The target is a putative transcriptional regulator from Pyrobaculum aerophilum, possibly a single domain of it. Its site is a largely hydrophobic face of the N-terminal helix and nearby helical surface, and the binder is a nanobody. The structures and outcomes described here are computed predictions, unverified by experiment.

Target sequence: MISDVLDRLLRAYRHMLIEKAVSMGLTELQLSALLAAAEGVNTVVKLADRLMVAQPTATDTLLALEKKGFITRHRVGKTTVIKLTEKGVKPSRR

Starting nanobody: QVQLVESGGGLVQAGGSLRLSCAASGYTFSNKNMGWFRQAPGKEREGVAAMVDFFGLRLYADSVKGRFTISRDKGKNTVYLQMDSLKPEDTATYYCAALAIFGGKIEIAQWGQGTQVTVSS

Predicted structure:
Amino acid sequence: MISDVLDRLLRAYRHMLIEKAVSMGLTELQLSALLAAAEGVNTVVKLADRLMVAQPTATDTLLALEKKGFITRHRVGKTTVIKLTEKGVKPSRR
Amino acid sequence: QVQLVESGGGLVQAGGSLRLSCAASGYTFSNKNMGWFRQAPGKEREGVAAMVDFFGLRLYADSVKGRFTISRDKGKNTVYLQMDSLKPEDTATYYCAALAIFGGKIEIAQWGQGTQVTVSS
Repeated sequence: MISDVLDRLLRAYRHMLIEKAVSMGLTELQLSALLAAAEGVNTVVKLADRLMVAQPTATDTLLALEKKGFITRHRVGKTTVIKLTEKGVKPSRR
Repeated sequence: QVQLVESGGGLVQAGGSLRLSCAASGYTFSNKNMGWFRQAPGKEREGVAAMVDFFGLRLYADSVKGRFTISRDKGKNTVYLQMDSLKPEDTATYYCAALAIFGGKIEIAQWGQGTQVTVSS
């Protein structure tokens, strides 16, 4: 069944997400935001949609990632664009 | 949206090997989570293998574990399914799919067109 494989994948994904987040000193939401940014989700509006959270929550998450050195925020015209730093591109140990 | 195109299917003897490829067309997608699925005549489509690129996470159906390997070339938008020790029961149309992970769930975002694999005894 399609759903059986997807359910097993989701459980494994969440387990690894929790473990990886702890190793990086991040919350699950913060790591999820970092992963979305790595996939090209580079604005607050898009990130909030991807994470299924309110925009203020997405903003707070990005501020935390920025303070920890995983991303930088840059203005391009009226839009603030998110970019990964070297630290954000090279995740810690598996 | 991306368009996914499978290739590498064909006719092979039992015990043989095939390598399926899944390439994006239209435009590039990267760091995408991918799966391989198959559908035999008269059966429902089933999951075969799936991967999350970032974690190096790979999962397999029990029926193919140890024989099939999902992989991706670094920096390319191509995902592979290496199929070794093929059995007649592996005969099916094989599909790749892009997986969307968000909001605590995984969904299929896009299906490929399918490629036929036929394993003769």

Residues are numbered sequentially along each chain, without an antibody scheme. Initially, the nanobody's framework covers target Ile2, CDR2 lies along the helix from Arg8 to Lys20, and CDR3 reaches Leu6, Leu9, Leu10, Tyr13 and Arg50. Each step mutates the working design, the best so far, and is compared with it.

The first step puts proline in place of Leu57 in CDR2 and arginine in place of Ile108 in CDR3, and the modelled interface deteriorates sharply. Leu57 lay against target Leu9, Ala12, Tyr13 and Met16, and Ile108 against Leu6. The variant has no reliable placement; a constrained backbone or a charge on this nonpolar surface could be responsible.

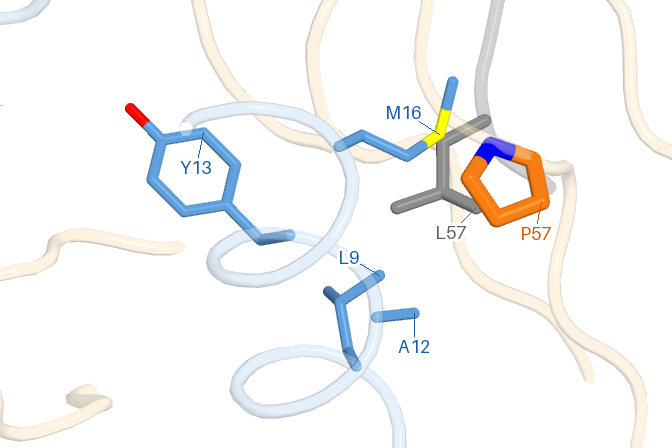
Proline in place of Leu57, overlaid on the earlier pose by target Leu9, Ala12, Tyr13 and Met16, with the old side chain gray, the new orange and the target blue. Throughout, dashed lines are the polar contacts of just the one model drawn; the text follows the consensus of the predictions, so the two can differ.

Tryptophan in place of Phe55 (CDR2), together with tyrosine in place of Ile101 (CDR3), ranks lower. Phe55 rested on target Tyr13, Met16, Leu17 and Lys20, and Ile101 on Tyr13. Either larger side chain might fit poorly, but the binding geometry is too uncertain to tell.

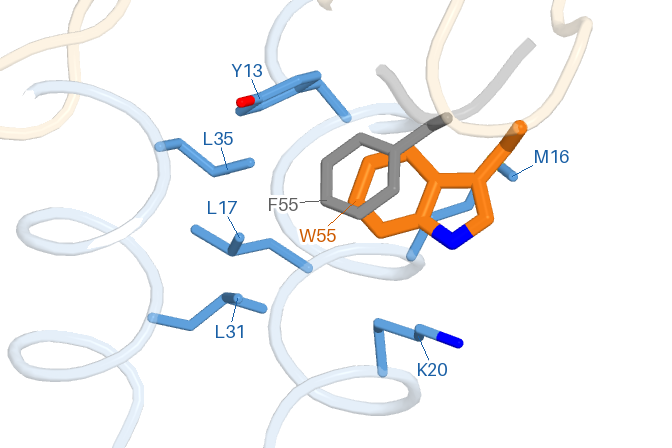
Tryptophan in place of Phe55, near target Tyr13, Met16, Leu17 and Lys20.

With asparagine alone in place of Leu57, the modelled interaction gets weaker. No dependable pose emerges, but a polar amide probably suits the target's Leu9-to-Met16 patch less well than leucine.

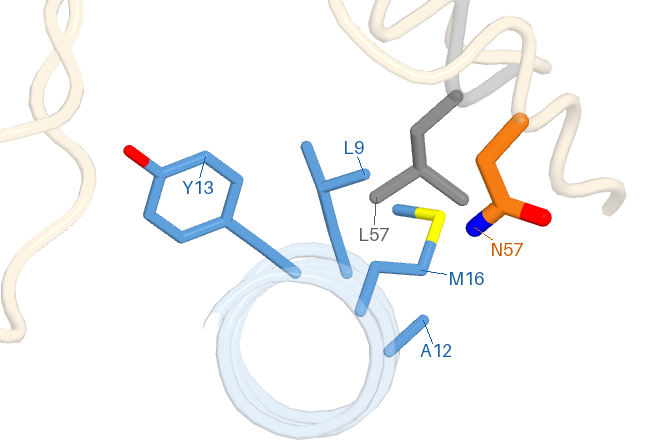
Asparagine in place of Leu57, near target Leu9, Ala12, Tyr13 and Met16.

Tryptophan in place of Val52 in CDR2 is predicted to be tolerated, leaving the rank about level. It touches target Leu9 and Tyr13, as valine did, while binder Gly103 gains a backbone hydrogen bond to target Arg50. There seems to be room for bulk but no net benefit, and valine stays.

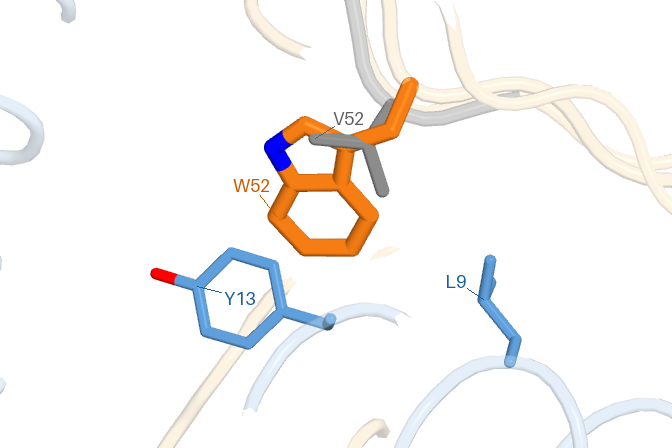
Tryptophan in place of Val52, with target Leu9 and Tyr13.

Tyrosine in place of Phe55 is disfavored by the calculation. It adds only a hydroxyl, yet the nanobody can no longer be positioned with confidence. A polar tip may be unwelcome near target Met16 and Leu17.

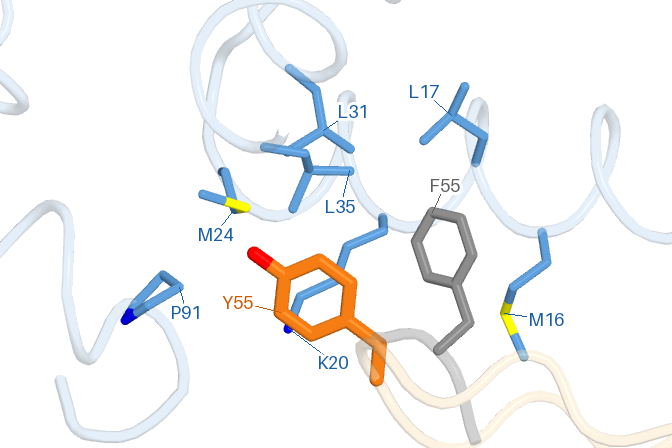
Tyrosine in place of Phe55, near target Met16, Leu17, Lys20 and Leu35.

The next step combines glycine in place of Phe55 with methionine in place of Leu57, and ranks lower. Both original residues covered target Tyr13 and Met16, and the new contacts are unresolved. Losing the ring and gaining a more flexible side chain could each loosen that packing.

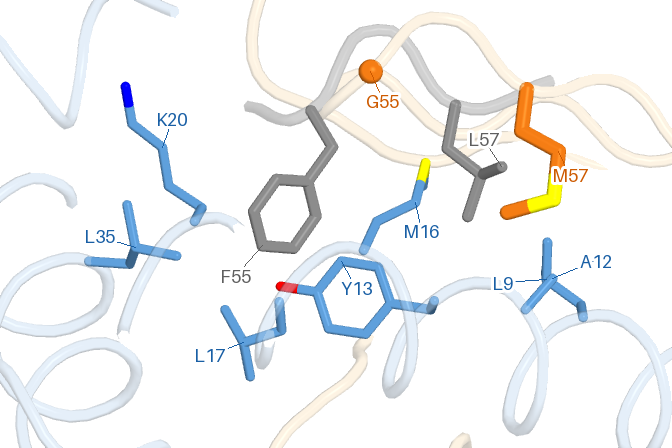
Glycine in place of Phe55 and methionine in place of Leu57, near target Leu9, Tyr13, Met16 and Leu17.

The modelled interface deteriorates with glycine in place of Phe54 in CDR2. The ring met target Leu35 and Pro91, which glycine has no side chain to cover. This is a plausible cause, although the variant's pose is uncertain.

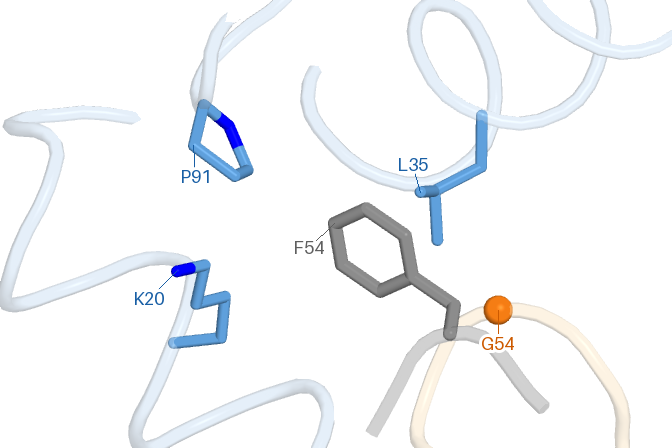
Glycine in place of Phe54, near target Lys20, Leu35 and Pro91.

Asparagine in place of Phe55, paired with methionine in place of Gly103 in CDR3, is predicted to be damaging. One mutation removes the ring from the target helix, and the other adds bulk where glycine grazed target Arg50 and Met52. No trustworthy pose results, and their effects cannot be separated.

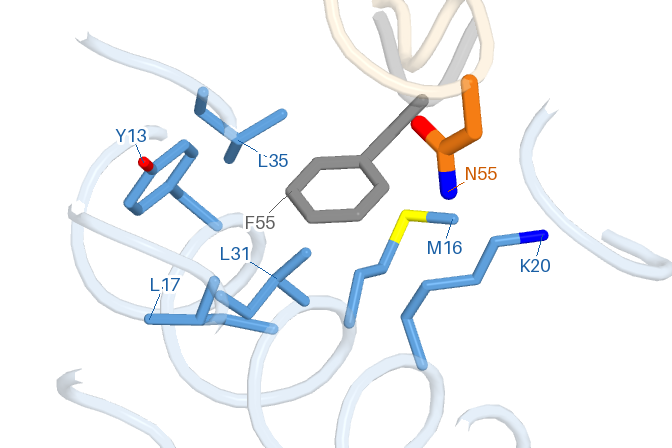
Asparagine in place of Phe55, overlaid on the earlier pose near target Tyr13, Met16, Leu17 and Lys20.

With lysine in place of Gly104 in CDR3, the modelled interface improves, and this becomes the working design. Glycine brushed target Leu10; lysine brushes Leu10 and Arg14. Elsewhere, binder Asn33 gains a hydrogen bond to target Glu39, and binder Gly47 a backbone one to target Met1. Binder Lys65 no longer sits near the like-charged target Arg8, though Ile108 loses target Leu6. The benefit may be indirect, since lysine's own contacts explain little.

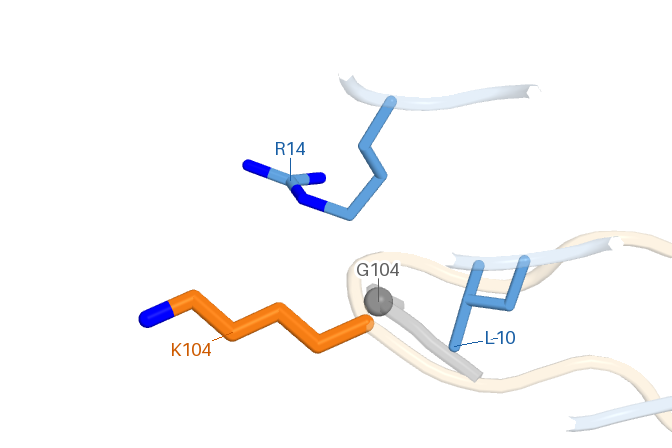
Lysine in place of Gly104, with target Leu10 and Arg14.

Methionine in place of Phe54 ranks lower. The ring now lay against target Lys20, Leu35 and Pro91, whereas methionine meets Leu35 and Ser92. Binder Lys32 and Asn33 lose hydrogen bonds to target Glu39, and Phe55 loses target Leu35, suggesting that the ring supports neighboring contacts.

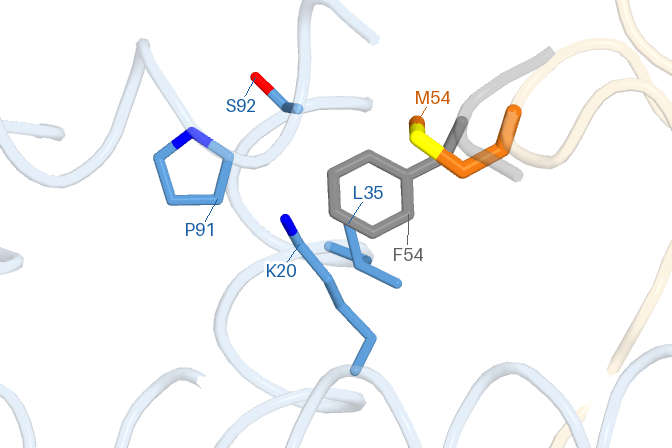
Methionine in place of Phe54, with target Lys20, Leu35, Pro91 and Ser92.

Phenylalanine in place of Ile101 is favored by the calculation and joins the working design. Isoleucine reached only target Tyr13, while the ring spans Leu10 and Tyr13. The broader hydrophobic cover apparently outweighs a lost hydrogen bond from binder Lys32 to the backbone of target Glu39.

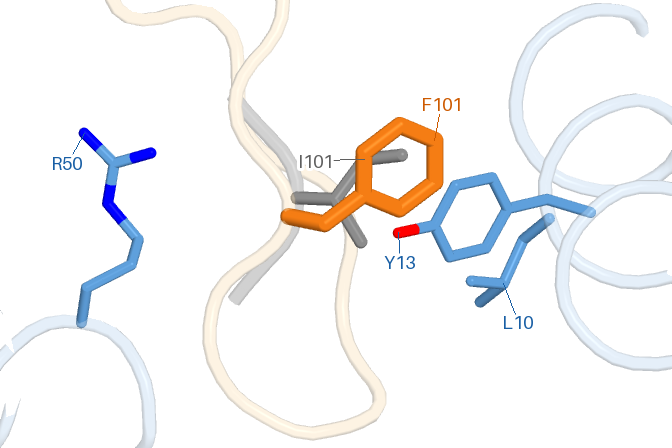
Phenylalanine in place of Ile101, with target Leu10, Tyr13 and Arg50.

On this new background, methionine in place of Phe54 makes the modelled interaction much weaker. It keeps target Leu35 but trades Pro91 for Ala38, and the pose shifts. Binder Leu57 loses target Tyr13, Phe101 loses Leu10, and Gly47 loses its bond to Met1. Hydrophobicity alone seems insufficient at position 54.

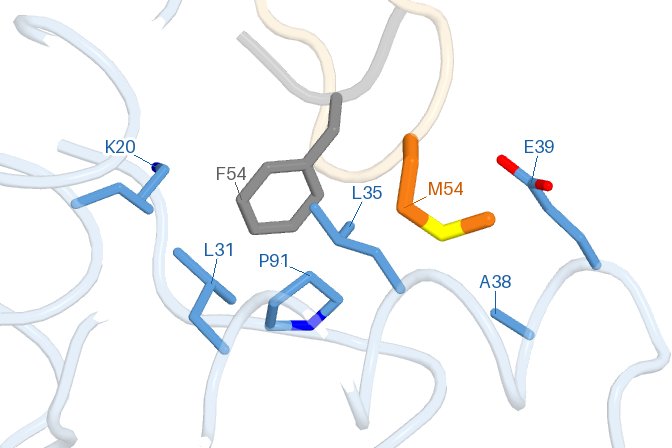
Methionine in place of Phe54, with target Leu35, Ala38 and Pro91.

Alanine in place of Phe54, with isoleucine back in place of Phe101, ranks far lower. Position 54 retains only target Leu35, and position 101 only Tyr13. Binder Glu44 and Gly47 lose target Met1, and relief of the like-charge pairing of Lys104 with target Arg14 does not compensate. Both smaller side chains may contribute.

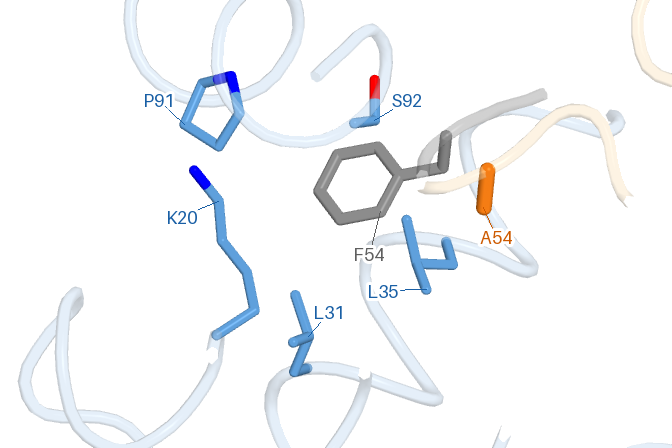
Alanine in place of Phe54, with target Lys20, Leu35 and Pro91.

Valine in place of Phe102 and arginine in place of Lys105, both in CDR3, are together predicted to be advantageous and are carried forward. Valine keeps the contact with target Arg50 and adds Met52, while arginine, like lysine, only skims target Leu10. A compact side chain may fit better at 102, but neither mutation is tested alone.

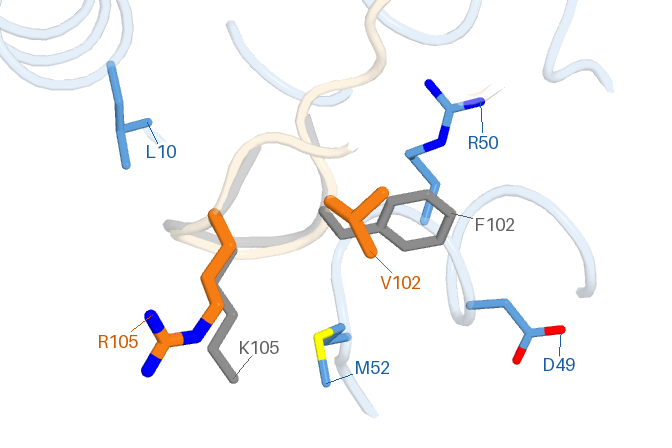
Valine in place of Phe102 and arginine in place of Lys105, with target Leu10, Arg50 and Met52.

Isoleucine in place of Leu57, with tryptophan in place of Val102, is strongly disfavored by the calculation. Isoleucine keeps target Leu9, Ala12 and Met16 and regains Tyr13. Tryptophan keeps target Arg50 but exchanges Met52 for Asp49, and binder Phe37 loses target Leu6. Altered branching or added bulk may be at fault, though these modest contact changes hardly explain so large a drop.

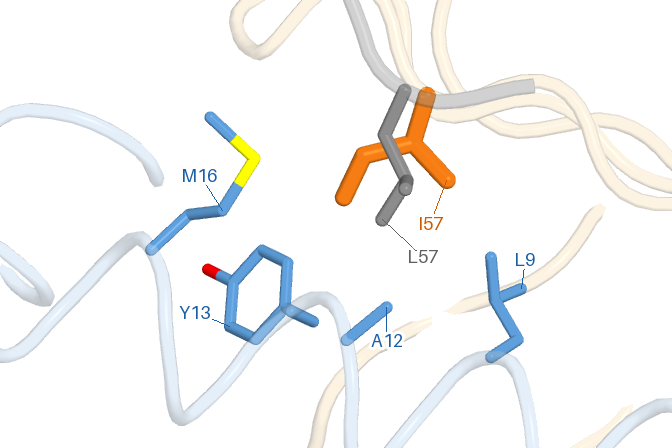
Isoleucine in place of Leu57, with target Leu9, Ala12, Tyr13 and Met16.

With proline in place of Ala50 and glutamate in place of Phe55, both in CDR2, the modelled interface deteriorates greatly. Proline adds target Val5 to alanine's contact with Leu9. Glutamate forms a salt bridge with target Lys20 and keeps Met16, but gives up Tyr13, Leu17 and Leu35. Binder Phe54 picks up target Tyr13, Met16 and Leu17, while Asn33, Phe37 and Glu46 lose target Glu39, Leu6 and Met1, respectively. The salt bridge probably cannot replace the ring's packing, though proline may also distort CDR2.

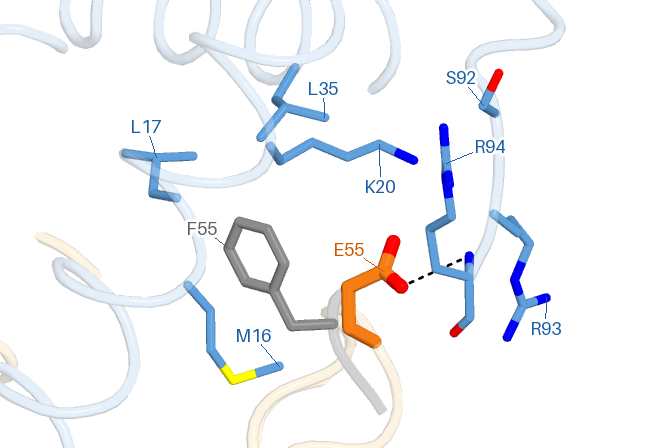
Glutamate in place of Phe55, with target Met16, Leu17, Lys20 and Leu35.

The best design carries Phe101, Val102, Lys104 and Arg105, all in CDR3. It ranks far higher than the start, and its interface is predicted with confidence.

Final nanobody: QVQLVESGGGLVQAGGSLRLSCAASGYTFSNKNMGWFRQAPGKEREGVAAMVDFFGLRLYADSVKGRFTISRDKGKNTVYLQMDSLKPEDTATYYCAALAFVGKRIEIAQWGQGTQVTVSS

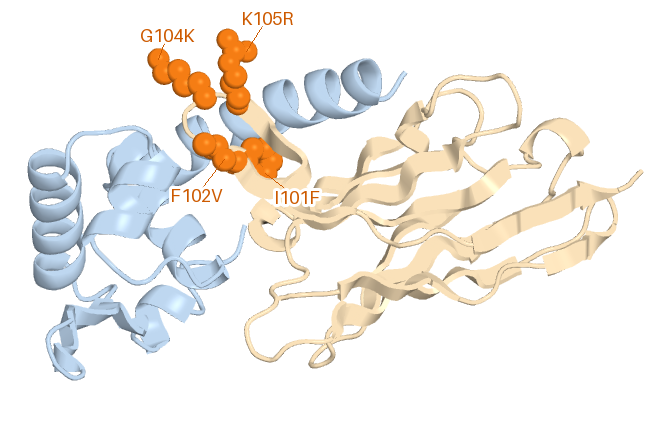
The final complex, with the target pale blue, the nanobody pale orange and the side chains that differ from the start as orange spheres.

Against this target, the predictions favor broad nonpolar cover of the N-terminal helix. In CDR2, they favor Phe54 at target Leu35, Phe55 across Tyr13, Met16, Leu17, Lys20 and Leu35, and Leu57 over Leu9, Ala12 and Met16; position 52 accepts valine or tryptophan. In CDR3, they favor Phe101 spanning target Leu10 and Tyr13, lysine over glycine at 104 despite the nearby target Arg14, and Val102 beside target Arg50 and Met52, in combination with Arg105. Binder Phe37, Leu99, Ile106, Ile108 and Trp111 complete the cover around target Ile2 and Leu6, and Asn33 hydrogen-bonds to target Glu39. The calculation argues against smaller or flexible residues at 54 and added polarity at 55 or 57. It also disfavors the proline substitutions in CDR2 and tryptophan at 102, although these appear only alongside other mutations.